The starting design was a nanobody (VHH) modelled against a DUF4935 domain-containing protein from Methanomicrobia, where it lay across a largely helical surface.

Target sequence: MLIAETNWLESIALAQDSAAAYLLDLADSKKIEIAVPEYSIYEADGSLNRKLIKRAEKIDDALSLLGQIAQTTHYADLCEKGREILKELKKLTLDDRTEIKRVLDEIKSMVRIIPYTSDASTRAEIMFESSSPPFKVGDCRIYASILAFLELIKEEYDSIIFYTADKEDFDHSKIHEDLRNLGVEFMFDSGTCVERVER

Starting nanobody: EVQLVESGGGVVQPGGSLRLSCAASGFLMLPYGFSWVRQAPGKGPEWVSSIFASESGTLYADSVKGRFTISRDNSKNTLYLQMNSLRPEDTALYYCARDANGRGRGGFDYSSQGTLVTVSS

Co-folded model of the target and the binder:
């Protein structure tokens, strides 16, 4: 069993990590089982949508620049062609919000969903209020969901791995201790995960 | 200036319904997820429901699932909570909150002041 979170989802949606995509292919072919927190899907959705909006804003800045340059008559024709291309690119960028939903729905069909429950929410609040790792409330909600899930699936799996590329938020001695006590391997690199699951 | 302003609270009998609204100003709701949180007298905050940035999904606390419905209208920059089959234990201060940035970097970065919902016979 491999447990992955928000960063894995984002890396697949952005096509930025071939090892992460290979892990998804292994899950789709049922060679491994991957579980993902429902809250991680919520976070990935928000993060990907904000990236598209920020890109559209940068395109607007470029459109404004071309409008200023076009006031010089010998640049006007080239600037107008450039503005037409940028307007189309902005439209395509904003239309990609439907693609985010499609990609996340596709991943959800290939993985086991760890539910975000009232118990997980309460545990996350306690972690956050007591300044416990992983400190940020979103990470606490994800981690609390994972801990609650591990309690439910006790001894269903011979091997459990928690993978996150987010070392800054999760690489803390308290989390290492928790996972060690639960018999869970802790990994920060998708290539390492591929090597481990193929061994 | 980022603001979230809620309305629609009040007193209702058990089994009744209320609709809470949360109007956002100073930012576009579109790229953000939002949550409703409640705090009963003398208790800590309790998460109630969340809605995705894309509107593709919703999350509910077990205690409200099937009775409450979260929704949003991006054209009106407004978040809603429809509360049906209300119970005395739903009595609380209800507030809305914007999710920090969807990258797991923390909690809510903005929240409303809250509107009181009282369920009593």
């Amino acid at each position: 069993m491999l447990i992955a979170e928000t960063n894995w989802l984002e890396s697949i949606a952005l096509a930025q990590d071939s090892a992460a995509a290979y892990l998804l292919d292994l899950a789709d072919s049922k060679k491994i089982e991957i579980a993902v927190p429902e809250y991680s899907i919520y976070e990935a959705d928000g993060s990907l949508n904000r990236k598209l909006i920020k890109r559209a804003e940068k395109i607007d800045d470029a459109l404004s620049l071309l409008g200023q340059i076009a006031q010089t008559t010998h640049y006007a024709d080239l600037c107008e062609k450039g503005r037409e291309i940028l307007k189309e690119l902005k439209k395509l960028t904003l239309d990609d919000r439907t693609e985010i939903k499609r990609v996340l729905d596709e991943i959800k069909s290939m993985v086991r969903i760890i539910p975000y429950t009232s118990d997980a929410s309460t545990r996350a609040e306690i972690m956050f209020e007591s300044s416990s790792p992983p400190f940020k409330v979103g990470d606490c909600r994800i981690y609390a969901s994972i801990l609650a899930f591990l309690e439910l699936i006790k001894e269903e799996y011979d091997s459990i791995i928690f993978y996150t590329a987010d070392k800054e938020d999760f690489d803390h001695s308290k989390i290492h201790e928790d996972l060690r006590n639960l018999g869970v391997e802790f990994m920060f690199d998708s290539g390492t995960c591929v090597e481990r699951v193929e061994r | 200036e980022v603001q979230l302003v809620e309305s629609g609270g009040g007193v209702v009998q058990p089994g009744g319904s209320l609709r809470l609204s949360c109007a956002a100003s100073g930012f576009l709701m579109l790229p953000y997820g939002f949550s409703w949180v409640r705090q009963a007298p003398g208790k800590g905050p309790e998460w109630v429901s969340s809605i995705f940035a894309s509107e593709s999904g919703t999350l509910y606390a077990d205690s409200v699932k099937g009775r409450f419905t979260i929704s949003r209208d991006n054209s009106k920059n407004t978040l809603y909570l429809q509360m049906n089959s209300l119970r005395p234990e739903d009595t609380a201060l209800y507030y809305c909150a914007r999710d920090a940035n969807g990258r797991g970097r923390g909690g809510f970065d903005y929240s409303s002041q809250g509107t009181l919902v009282t369920v009593s016979s």

Residues are numbered sequentially along each chain, not by an antibody scheme. The binder's CDR1 rested on target R50, I53 and R97. Its CDR2 covered target E38, I41, Y42 and D45, while CDR3 reached target Y42 and R50. The framework also took part, with binder W47 against target Y116 and S121, and binder F108 against target R141. All structures and binding changes described here were computed, not measured. Each design was made from and compared with the best one so far, called the parent sequence.

The first design combined D99M and R105E, which made for a worse predicted binder. Binder D99 had leaned on target Y42 and hydrogen-bonded to it, while binder R105 had only grazed target K136. The mutant could not be placed with confidence. Methionine cannot reproduce the hydrogen bonding of a carboxylate, which was a plausible cost, but the effects of the two mutations were not separated.

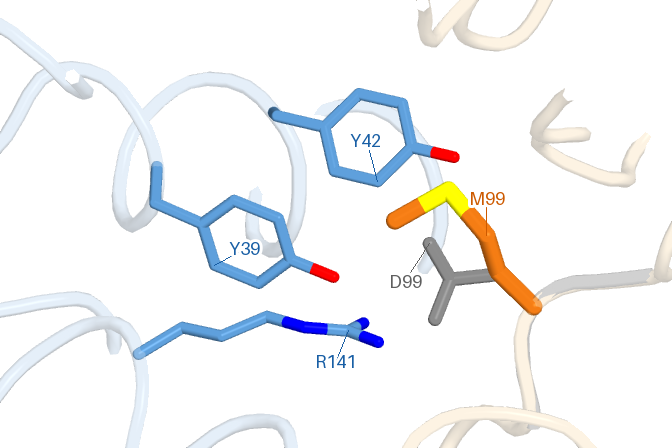
Binder D99M laid onto the earlier pose near target Y39, Y42 and R141, with the old side chain gray, the new one orange and target residues blue. These views use one predicted model apiece and draw its polar contacts as dashes; the text follows the consensus of the predictions, so the two can differ.

What F52L produced was weaker predicted binding. In CDR2, the phenylalanine had lain against target I41, Y42 and D45, and with leucine no reliable pose emerged. Leucine is also hydrophobic but lacks the broad, flat ring, which suggested that this patch needed more than a greasy side chain.

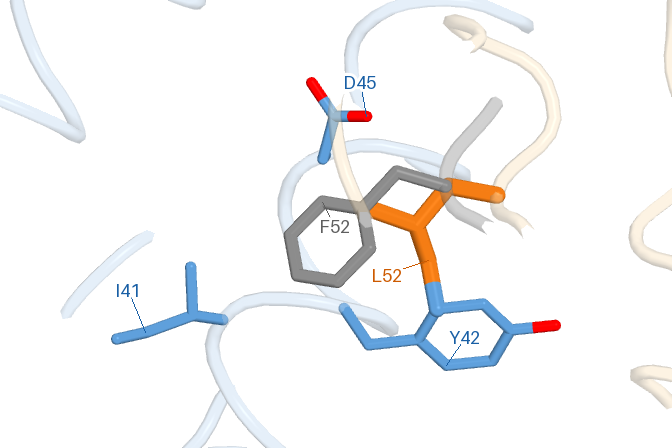
Binder F52L beside target I41, Y42 and D45.

The next design, F52W, hurt binding in the model. Tryptophan kept an aromatic ring at the position facing target I41, Y42 and D45, yet the binder's placement became uncertain. The larger indole may have been too bulky for the space that phenylalanine filled.

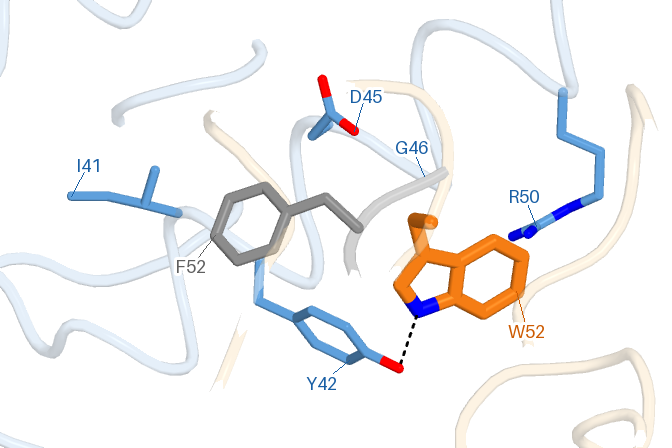
Binder F52W with target I41, Y42, D45, G46 and R50.

With L30T, the binder was predicted to be far tighter than the parent sequence. This CDR1 leucine had pressed against target R97, whereas threonine only brushed it. A smaller, polar residue may have suited that charged edge better, or let the loop settle differently, although the contacts alone did not explain so large a gain. L30T was carried forward.

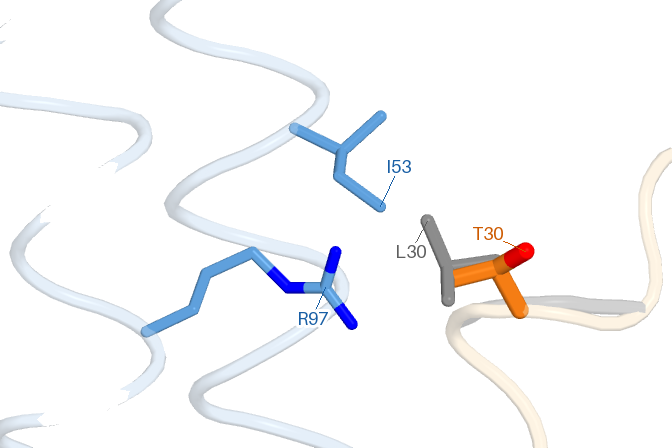
Binder L30T near target I53 and R97.

Made on that background, F52V placed far below the parent sequence in predicted binding. No dependable pose replaced the one in which the ring had met target I41, Y42 and D45. Valine is short and branches close to the backbone, so it probably could not span the same surface.

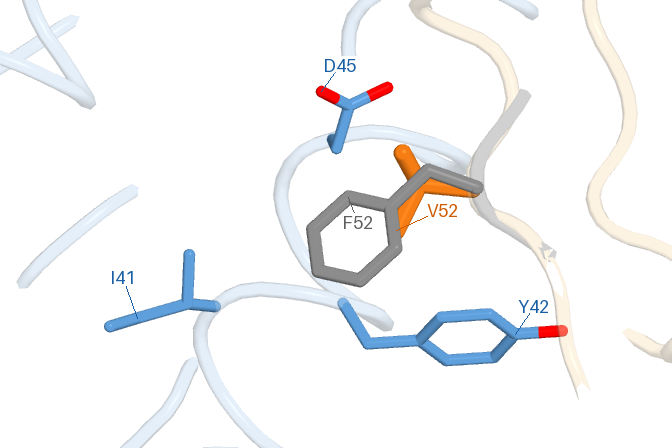
Binder F52V beside target I41, Y42 and D45.

L28R amounted to a large downgrade in modelled binding. Neither leucine nor arginine at this CDR1 position kept a consistent contact with the target, so the interface offered no direct explanation. One possibility was that the leucine helped hold the loop in shape.

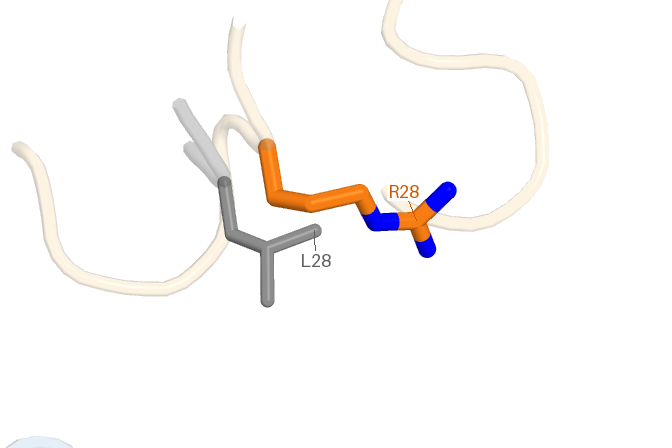
Binder L28R, with no target residue close enough to be drawn.

Together, T30N and F52L made for a much worse predicted binder. Binder T30 had only skimmed target R97, while binder F52 had sat against target I41, Y42 and D45. The double mutant had no trustworthy pose. F52L had already been unfavorable alone and was the likelier cause, but the share due to asparagine remained unknown.

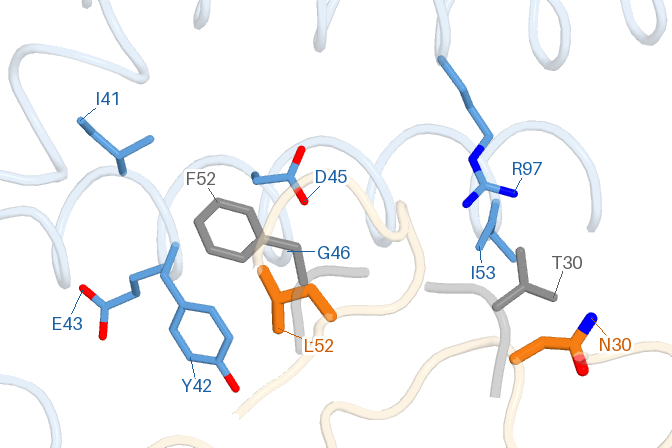
Binder F52L and T30N, with target residues including I41, Y42, D45, I53 and R97.

Pairing T30R with A100G left predicted binding essentially unaltered. The new arginine brought a positive charge close to target R97, and glycine in CDR3 gave up alanine's faint contact with target R50. The nearby like charges might have been expected to carry a penalty. Either the flexible arginine was tolerated or the two mutations offset each other, and neither was kept.

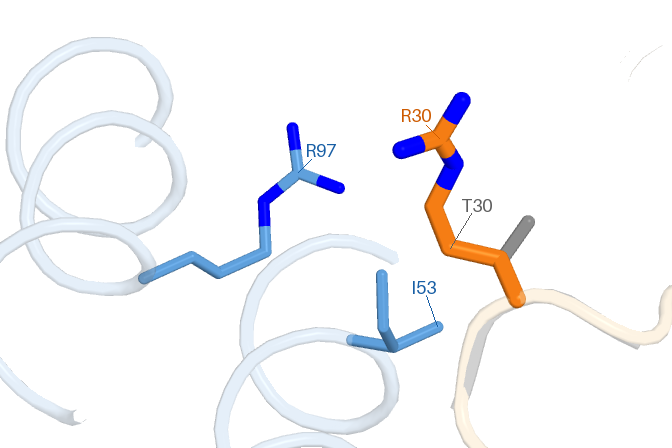
Binder T30R near target I53 and R97.

The framework mutation R105G hurt computed binding. The arginine had made no lasting target contact in this parent sequence, and glycine came only just within reach of target K136. Elsewhere, binder P31 lost a backbone hydrogen bond to target R50 while binder A100 gained one. That exchange hinted at an indirect effect, perhaps a more flexible backbone shifting how the loops sat.

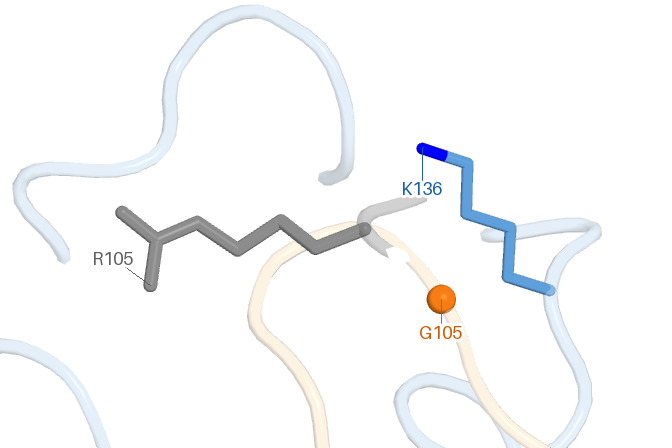
Binder R105G near target K136, with the old binder laid onto the new pose.

A design carrying F52P and N101G was predicted to be looser than the parent sequence. Proline still met target Y42 and D45 but no longer reached I41. Binder N101 had hydrogen-bonded to the backbone of target E43 and rested against E43, S47 and R50, whereas glycine kept only a glancing contact with R50. Binder S54 gained a contact with target K101, and binder S56 a hydrogen bond to target D105. However, binder W47 left target S121, and binder D99 lost its salt bridge to target R141. The losses apparently outweighed the gains, though neither mutation could be blamed alone.

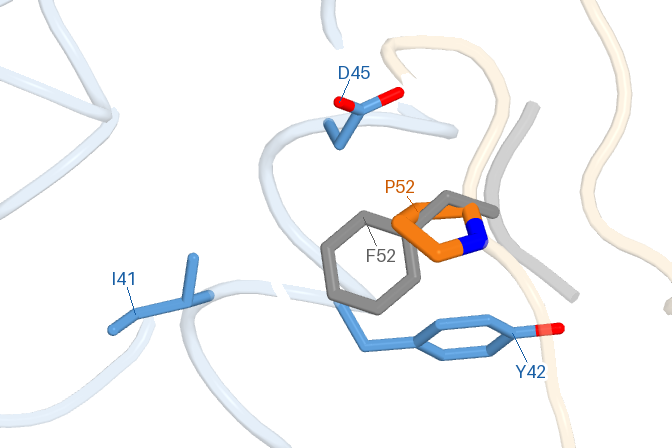
Binder F52P beside target I41, Y42 and D45.

The combination of A100Q and G104W fell far below the parent sequence in predicted binding. Binder A100 and G104 had lightly touched target R50 and K136, respectively, and the mutant found no convincing placement. Both mutations added bulk, so crowding at either site was a reasonable guess, as was the loss of a backbone shape that needed glycine.

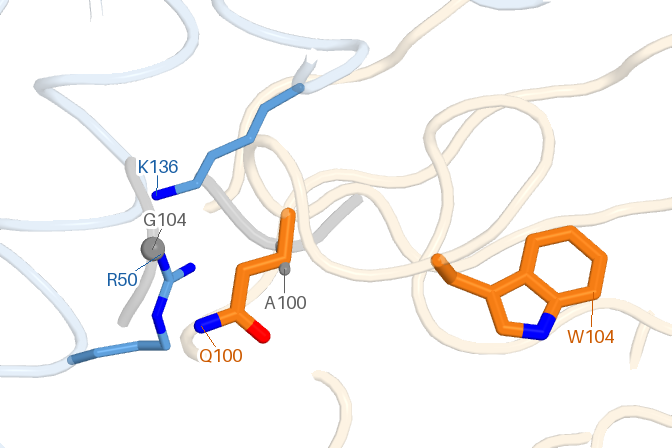
Binder G104W and A100Q laid onto the earlier pose near target R50 and K136.

L59M with G107S was an upgrade to modelled binding. In CDR2, methionine preserved leucine's contacts with target E38 and Y42 and extended to Y116, as a longer, flexible side chain can. Framework G107 had held no stable contact, but serine hydrogen-bonded to target E125 and formed a backbone hydrogen bond with target R141. Binder W47 also picked up target T117, while binder A53 lost touch with target N49 and binder D62 lost its backbone hydrogen bond to target S118. The wider packing, the new polar bonds or both could have supplied the gain. Both mutations entered the parent sequence.

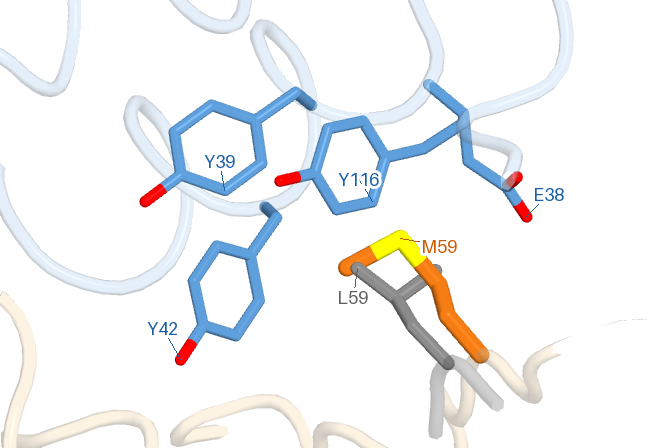
Binder L59M among target E38, Y39, Y42 and Y116.

F52V, tried on this updated parent sequence, made for a far worse predicted binder. Replacing the ring that lay on target I41, Y42 and D45 again left the pose unresolved. The contacts added elsewhere did not appear to make phenylalanine dispensable.

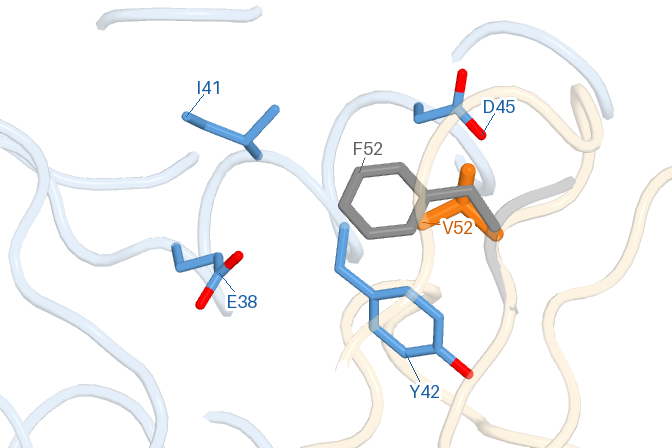
Binder F52V laid onto the earlier pose beside target E38, I41, Y42 and D45.

What F108Y produced was tighter predicted binding. In the parent sequence this framework phenylalanine had made only marginal contact with target R141, whereas tyrosine settled against it. Aromatic rings pair well with arginine's flat guanidinium group, and the hydroxyl may have suited the polar surroundings, although no new hydrogen bond was seen. F108Y was kept.

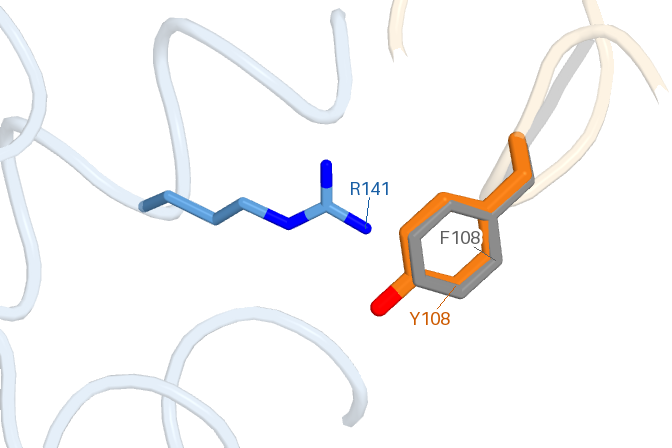
Binder F108Y beside target R141.

Combining Y32D with G106L hurt modelled binding severely. In CDR1, tyrosine's packing against target R50 gave way to a salt bridge from aspartate. Leucine at binder position 106 merely grazed target F128 and V137, as glycine had. Binder P31 meanwhile lost its contact with target N49 and its backbone hydrogen bond to target R50. The charge pair may have come at the cost of CDR1's fit, or leucine may have strained a backbone suited to glycine; the design could not distinguish the two.

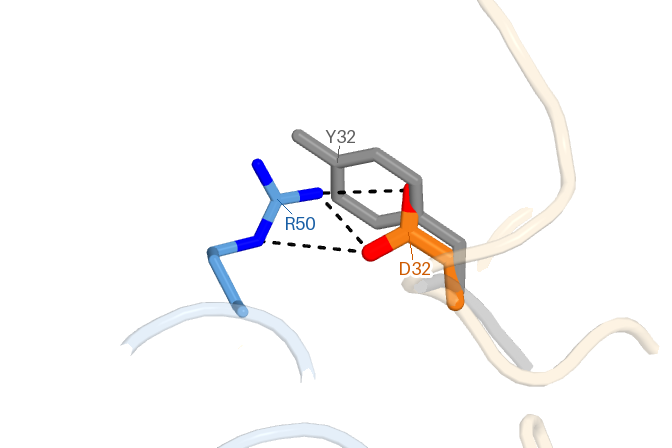
Binder Y32D beside target R50.

The best design overall carried L30T, L59M, G107S and F108Y. It was predicted to bind far better than the starting design, and its interface was modelled with moderate confidence.

Final nanobody: EVQLVESGGGVVQPGGSLRLSCAASGFLMTPYGFSWVRQAPGKGPEWVSSIFASESGTMYADSVKGRFTISRDNSKNTLYLQMNSLRPEDTALYYCARDANGRGRGSYDYSSQGTLVTVSS

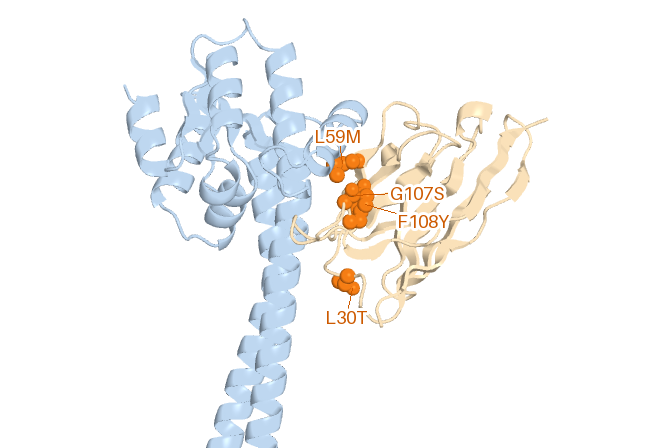
The whole final complex, with the target pale blue, the binder pale orange and the side chains that differ from the start as orange spheres.

Taken together, the predictions favored a binder built around target Y42 and D45. Phenylalanine was the preferred residue at binder position 52, where it covered both of them and target I41. Binder F34, S50, M59 and D99 also gathered around target Y42, while binder A53 and S54 hydrogen-bonded to target D45. On one flank, binder P31 and Y32 held target R50, and small, polar threonine was much preferred to leucine at binder position 30. On the other, binder W47 and M59 offered hydrophobic surface to target Y116. Target R141 took a salt bridge from binder D99, an aromatic ring from Y108 and a backbone hydrogen bond from S107, whose hydroxyl suited target E125. M59 and S107 were supported only as a pair, and several of the other contact residues were never varied.

The predictions disfavored smaller aliphatic residues or tryptophan at binder position 52, arginine at 28 and glycine at 105, even though the last two positions had little direct contact. Paired mutations gave more tentative warnings against removing the polar side chains of binder D99 and N101, adding bulk at A100, G104 or G106, and trading the ring of Y32 for a negative charge.